# Shaping a minibinder for a MoaD/ThiS family protein

Our target is a MoaD/ThiS family protein from Aminivibrio: MQYTVRFFGVLAMNLGVTSGEAVVLELPENPVYGDVLDGIRERFAGHIPPSMWDEEAGCLHRGILAFGADGKFLARNRDLPLPGGGEVRFHLPLSGG

We start from this helical minibinder of 77 residues: DEEEEKIAKSLIEYIKKYLENGGNEDVEEIAYILLFLVAYDKYSDEIISLLKQFKDVAKSYETAQRIYDKVIRRLEQ

Folding the sequences together gives this model.
Amino acid sequence: MQYTVRFFGVLAMNLGVTSGEAVVLELPENPVYGDVLDGIRERFAGHIPPSMWDEEAGCLHRGILAFGADGKFLARNRDLPLPGGGEVRFHLPLSGG
Amino acid sequence: DEEEEKIAKSLIEYIKKYLENGGNEDVEEIAYILLFLVAYDKYSDEIISLLKQFKDVAKSYETAQRIYDKVIRRLEQ
């Protein structure tokens, strides 16, 4: 199935996309958050800096925060149901840290 | 902005739940969430309250302590 994610700010630049650009992933039917994370890794294979990925958790780095279009925060748990609004949005703190 | 307010509310609720449950898991994630909130924050009193509760938890984790120190330095600006 097709699913949309968006990356904002410097995070988008690191992945070679425009901030806020819709990135369409091909996922299994009835996906969970872990399927989205796997889709991101596949879509950007070879372009994800090692610092952006947490191999032990199978997630993005702890500093990259994920939200639904409804504003619901997605903790770093691969089994989470997907949020309302039909997409996940990724942010990095503005403090430059 | 309405989206930023929804995000901040969701993060604050997540931290409150974490602290209420005596959270010891993924302490570094909480530290990053607090750093994020400081960047967007119009409600410093609530963030300060959460930081006070989180301070003792962060002490046990070197990376979380470093991030906590960044949060404090940002608030002092």

The target site centres on hydrophobic Leu65 and Phe67, in a strand, and Phe73, in a loop. Around them the target presents Arg62, Arg76, Arg89, His91 and a loop running from Pro93 to Ser95. The binder meets this surface mainly with its first two helices.

Every structure and every effect on binding here is computed, not measured. In each round a script makes substitutions in the best design so far, which we call the template.

## Round 1

We begin with I7V and E29P. Ile7, in helix 1, rests on target Phe67, while Glu29, in helix 2, hydrogen-bonds to the backbone of target Arg76.

Computed binding goes down sharply, and the variant cannot be placed reliably. Proline probably disrupts helix 2, though the shorter valine may contribute.

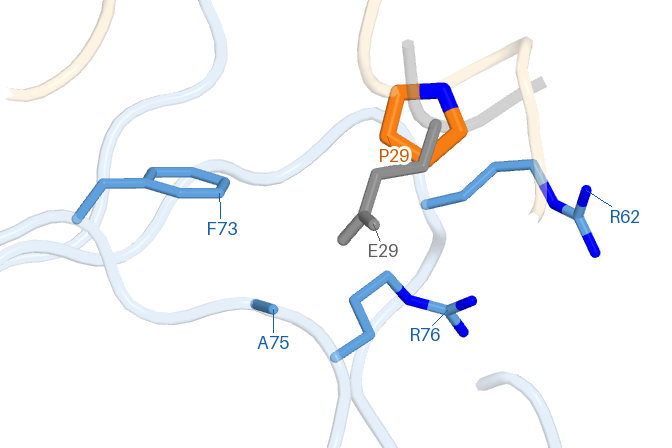
E29P near target Arg62 and Arg76, with the old side chain gray, the new one orange and target residues blue. The close-ups each come from a single predicted structure, whose polar contacts are dashed; a bond that most other predictions lack is treated as absent in the text.

## Round 2

Next come I7S, E28I, F36Q and Y40E. Ile7 touches target Phe67. On helix 2, Glu28 pairs with target Arg62, Phe36 lies against target Leu65, Phe67, His91 and Pro93, and Tyr40 grazes that histidine.

This is a far poorer predicted binder, with no dependable pose. Making positions 7 and 36 polar plausibly uncovers the target's hydrophobic centre.

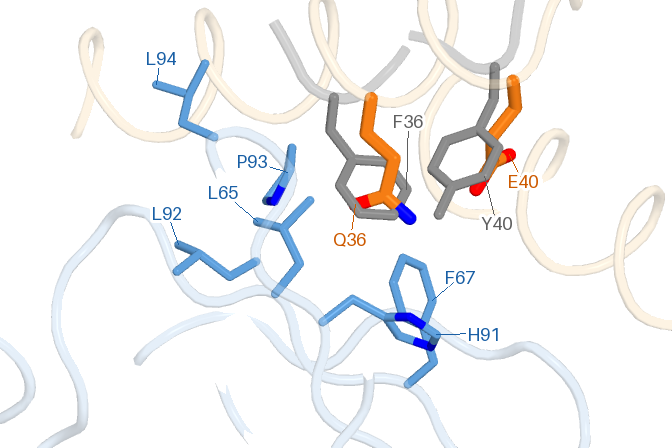
F36Q and Y40E beside target Leu65, Phe67, His91 and Pro93.

## Round 3

Now consider E3D, K6N, L11M and D26W. In helix 1, Glu3 pairs with target Arg89, Lys6 skims target Asp70 and Gly71, and Leu11 meets target Phe67 and Phe73. The binder's loop residue Asp26 forms salt bridges with target Arg62 and Arg76.

The variant is far inferior by the score, and its placement is uncertain. Losing Asp26's charge beside two arginines is one likely cost.

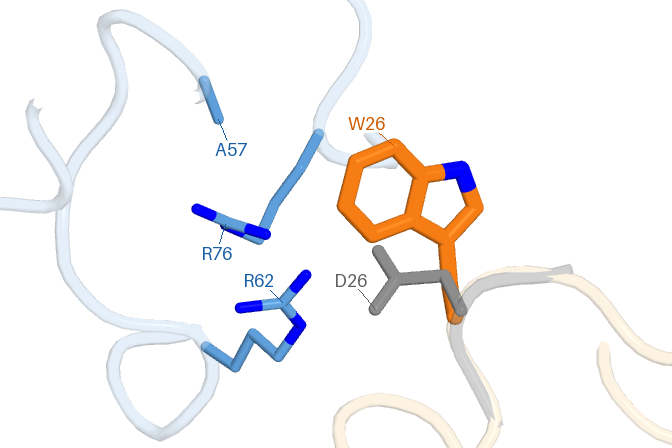
D26W, overlaid on the template's pose, near target Arg62 and Arg76.

## Round 4

I7Q changes the residue on target Phe67, and S60G alters a binder loop with no lasting target contact.

Computed binding goes up, and this becomes the template. Gln7 keeps target Phe67 and reaches target Gly71, while binder Leu11 gains target Leu65. Glutamine's longer reach may help, but we cannot separate it from the loop change.

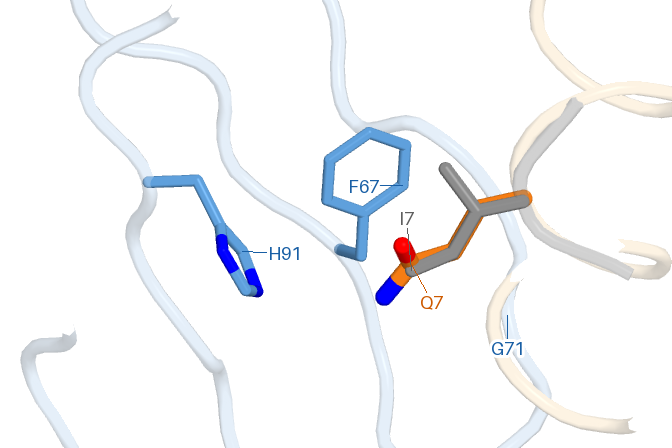
I7Q beside target Phe67, Gly71 and His91.

## Round 5

Here we have E3M, L11A, E29N and K52D. Glu3 pairs with target Arg89, Leu11 covers the hydrophobic centre, and Glu29 leans on target Arg76. Lys52, in helix 3, has no steady partner on the target.

The predicted effect is positive, so all four carry forward. Met3 lies along target Arg89, Ala11 makes only faint contact, and Asn29 adds a hydrogen bond to the backbone of target Arg62. Gln7 now hydrogen-bonds to target Arg89 and His91, and binder Leu35 meets target Pro93. Perhaps the smaller side chains let both helices settle differently.

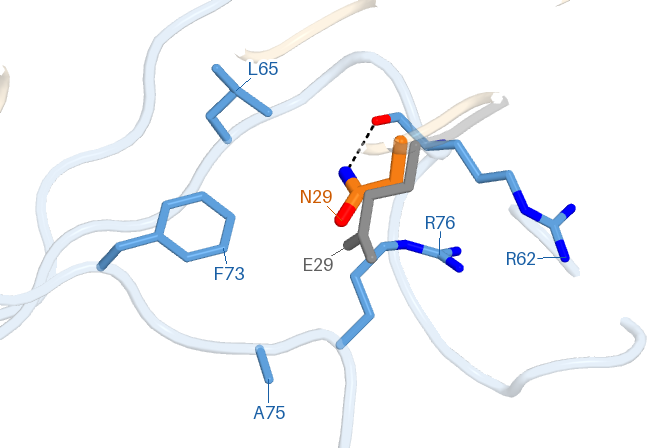
E29N among target Arg62, Phe73 and Arg76.

## Round 6

S10W and D26W introduce two tryptophans. Ser10, in helix 1, touches target Lys72 and hydrogen-bonds to the backbone of target Phe73; Asp26 bridges target Arg62 and Arg76.

The predicted effect is strongly negative, and no convincing complex emerges. Either ring could crowd a spot suited to a small polar group.

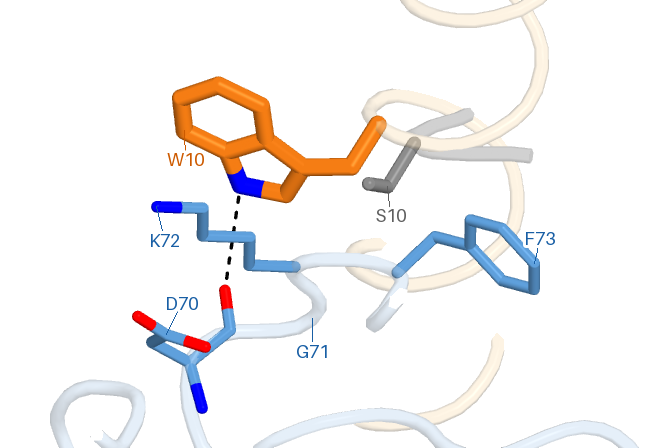
S10W next to target Lys72 and Phe73.

## Round 7

What about S10G with E28Q? Ser10 bonds to the backbone of target Phe73, and Glu28 rests against target Arg62.

We get a poorer predicted binder. Gln28 stays on the arginine, but Gly10 makes no hydrogen bond, and Gln7 slips off target Gly71. Helix 1 gains other packing, which apparently fails to make up for the missing hydroxyl or charge.

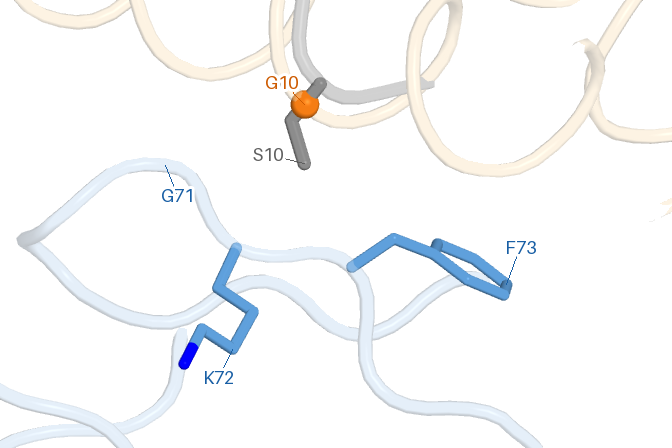
S10G alongside target Gly71, Lys72 and Phe73.

## Round 8

This round combines K6M, S10F, A11P and L35Y. Lys6 and Ala11 only brush the target, Ser10 bonds to target Phe73, and Leu35, in helix 2, touches target Pro93.

By the score it is far inferior, with no trustworthy pose. A proline beside a bulky new ring could well distort helix 1.

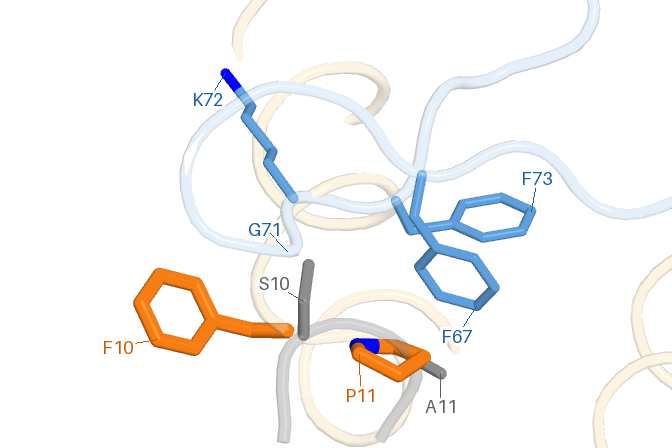
S10F and A11P, overlaid on the template's pose, near target Phe67 and Phe73.

## Round 9

K6M returns with N29A, Y32A and L35R. Lys6 skims target Asp70 and Gly71, Asn29 bonds to target Arg62, Tyr32 spans target His61 to Gly63 from helix 2, and Leu35 meets target Pro93.

Computed binding goes down a long way. Met6 packs more closely, but Ala29 loses its hydrogen bond, Ala32 reaches only target Gly63, and Arg35 makes little contact. Gln7's hydrogen bonds and Asp26's bridge to target Arg76 also vanish. Stripping helix 2 seems to loosen the wider interface.

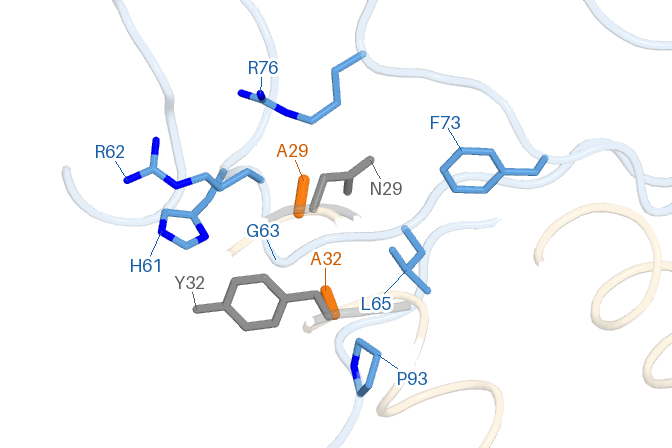
Y32A and N29A facing target His61, Arg62, Gly63 and Arg76.

## Round 10

Y32D and F36H change two aromatics on helix 2, the first lying along target His61 to Gly63, the second against target Leu65, Phe67, His91 and Pro93.

The result is a much poorer predicted binder that cannot be confidently positioned. More polar replacements probably sacrifice broad nonpolar packing.

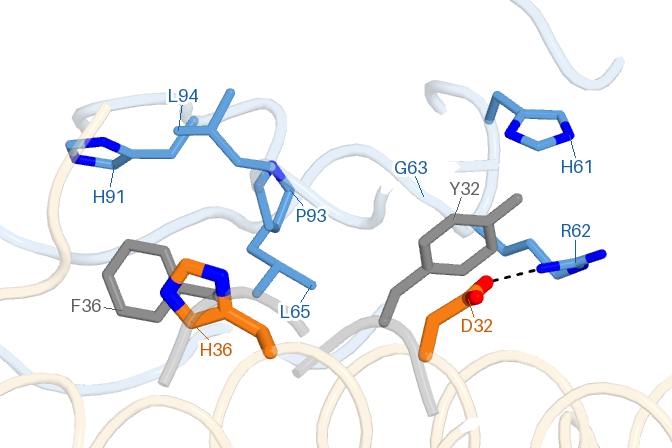
F36H and Y32D near target Arg62, Leu65, His91 and Pro93.

## Round 11

Now take D1S, at the binder's amino terminus, and D45K, in helix 3. Neither aspartate contacts the target consistently.

This design is superior by the score and becomes the template. Neither new residue engages the target, although binder Leu35 now also touches target Leu94. The contacts offer no direct explanation.

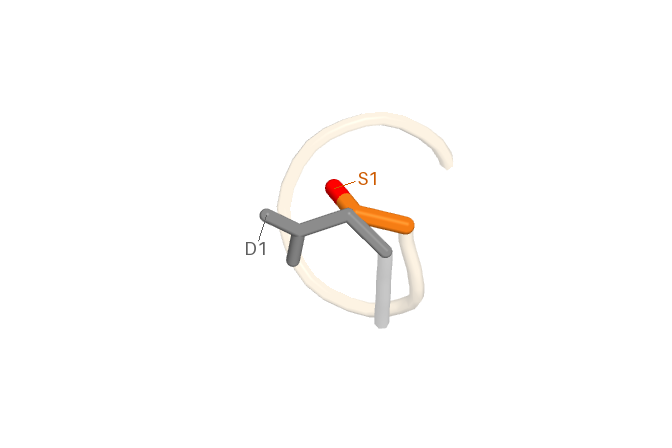
D1S, with no target residue near enough to draw.

## Round 12

Next are K6E and R74Y. Lys6 grazes target Asp70 and Gly71, while Arg74, in helix 4, hydrogen-bonds to the backbone of target Leu94.

The predicted effect is negative. Tyr74 makes no lasting contact, Met3 leaves target Arg89, and Gln7 loses its hydrogen bonds. Those losses may explain it, as might repulsion between Glu6 and target Asp70.

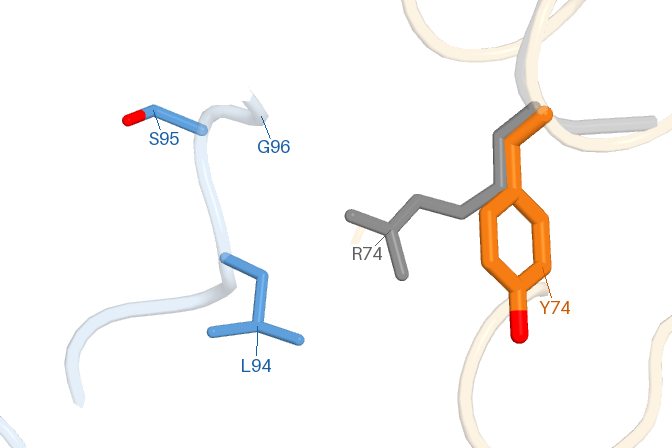
R74Y by target Leu94 and Ser95.

## Round 13

We turn to M3E, Q7E, E13K and N29Q. Met3 touches target Arg89, Gln7 bonds to target Arg89 and His91, and Asn29 bonds to the backbone of target Arg62. Binder Glu13 has no steady contact.

Computed binding goes down. Glu3 still touches target Arg89, and Glu7 even forms a salt bridge with it. Gln29, however, lies on target Phe73 and Arg76 without the backbone bond, and binder Tyr14 leaves target Ala75. Glutamine may be too long at position 29.

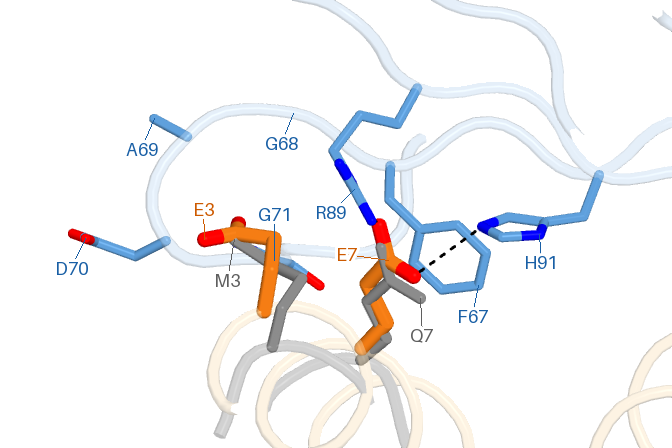
Q7E and M3E around target Phe67, Arg89 and His91.

## Round 14

Here the substitutions are Q7N, Y32R, I33V and R74P. Gln7 bonds to target Arg89 and His91, Tyr32 covers target Arg62, Ile33 sits on target Leu65 and Phe73, and Arg74 bonds to target Leu94.

The variant is greatly inferior by the score, and its pose is unresolved. Placing Arg32 beside a target arginine is one suspect; putting proline in helix 4 is another.

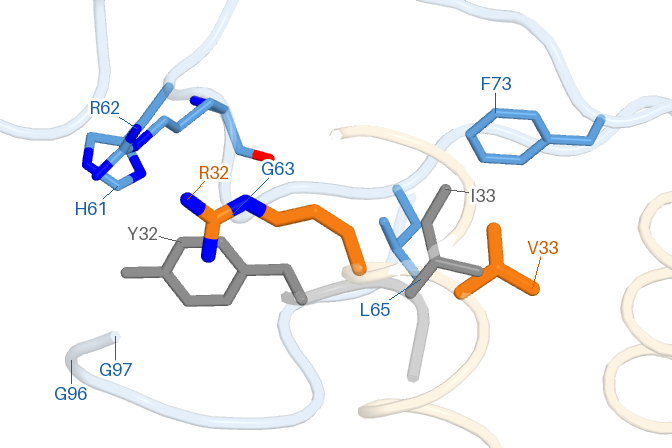
Y32R and I33V opposite target Arg62, Leu65 and Phe73.

## Round 15

Q7I restores the original residue where glutamine bonds to target Arg89 and His91, while I33V trims the side chain on target Leu65 and Phe73.

Computed binding goes down steeply. Both positions keep their packing partners, but Ile7 cannot make those hydrogen bonds, and Leu35 loses target Leu94. That suggests the amide matters, although valine's smaller volume may share the blame.

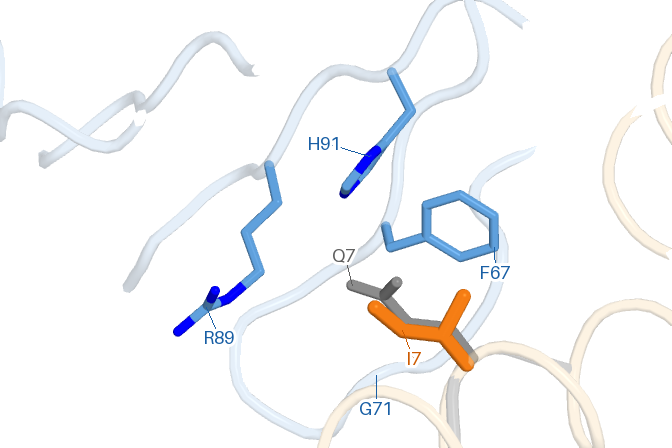
Q7I against target Phe67, Arg89 and His91.

## Round 16

E28Y and I33F put rings on helix 2, where Glu28 touches target Arg62 and Ile33 meets target Leu65 and Phe73.

This gives a far poorer predicted binder. Both rings retain those partners, but despite new contacts at the edges, Asp26 loses target Arg62 and Tyr14 loses target Ala75. The added bulk may push neighbours out of position.

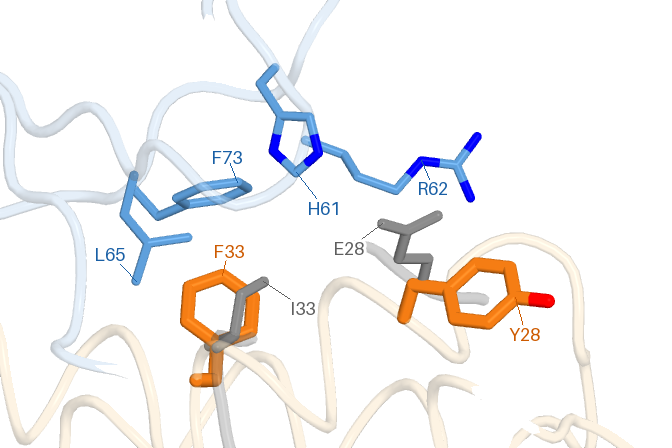
I33F and E28Y beside target Arg62, Leu65 and Phe73.

## Round 17

Y32W, I33N, L35Q and F36L all fall on helix 2. Tyr32 lines target His61 to Gly63, Ile33 and Phe36 cover the hydrophobic centre, and Leu35 touches target Pro93 and Leu94.

The predicted effect is heavily negative, leaving no reliable pose. Amides at positions 33 and 35 probably suit these nonpolar surfaces badly, though the other changes could also matter.

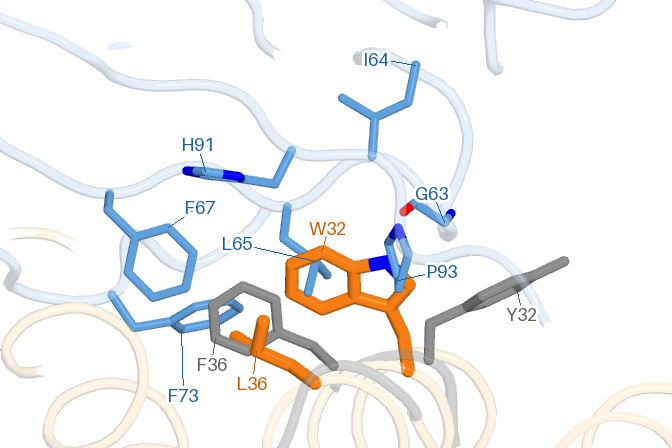
F36L and Y32W, overlaid on the template's pose, near target Gly63, Leu65 and Phe67.

## Round 18

Consider E28K and K70R. Glu28 rests on target Arg62, and binder Lys70, in helix 4, just brushes target Ser95.

By the score, the variant is inferior. Arg70 gains a hydrogen bond to target Ser95, but Asn29 loses its contact with target Arg76. Lys28 remains beside target Arg62, where like charges plausibly repel.

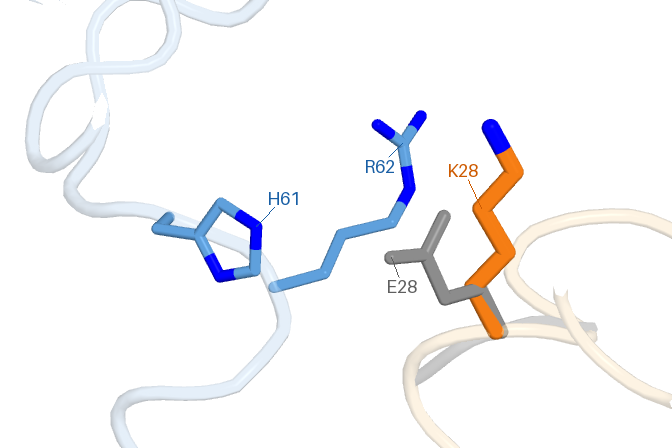
E28K next to target His61 and Arg62.

## What this target wants

The best design comes from round 11. It carries D1S, E3M, I7Q, L11A, E29N, D45K, K52D and S60G, and is a far better predicted binder than the start.

Here is its sequence: SEMEEKQAKSAIEYIKKYLENGGNEDVENIAYILLFLVAYDKYSKEIISLLDQFKDVAKGYETAQRIYDKVIRRLEQ

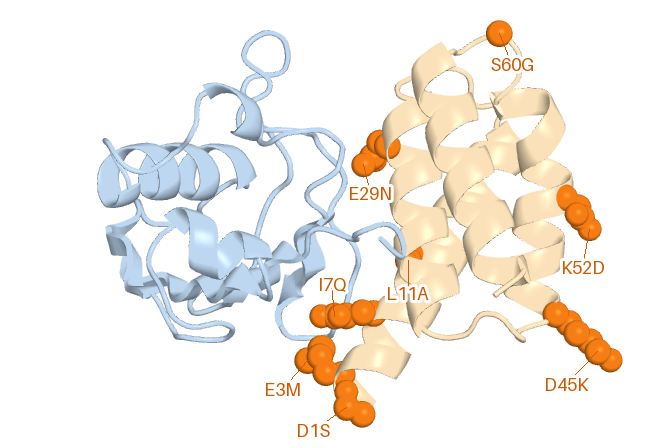
The final complex, with the target pale blue, the binder pale orange and side chains changed from the start as orange spheres.

Because substitutions always come in groups, our lessons about single positions are inferences. The predictions favor a hydrophobic face on helix 2: Ile33 and Phe36 over the target's Leu65, Phe67 and Phe73 patch, Tyr32 along target His61 to Gly63, and Leu35 on target Pro93 and Leu94. Helix 1 adds packing through Met3 and Tyr14.

Around that face, they favor polar groups with suitable reach: Gln7 for target Arg89 and His91, and Ser10, Asn29 and Arg74 for the target's backbone. Acidic Asp26 and Glu28 suit the surroundings of target Arg62.

They argue against prolines in the contacting helices, bulky rings at positions 10 and 26, positive charges facing target Arg62, and shrinking the hydrophobic face or making it polar.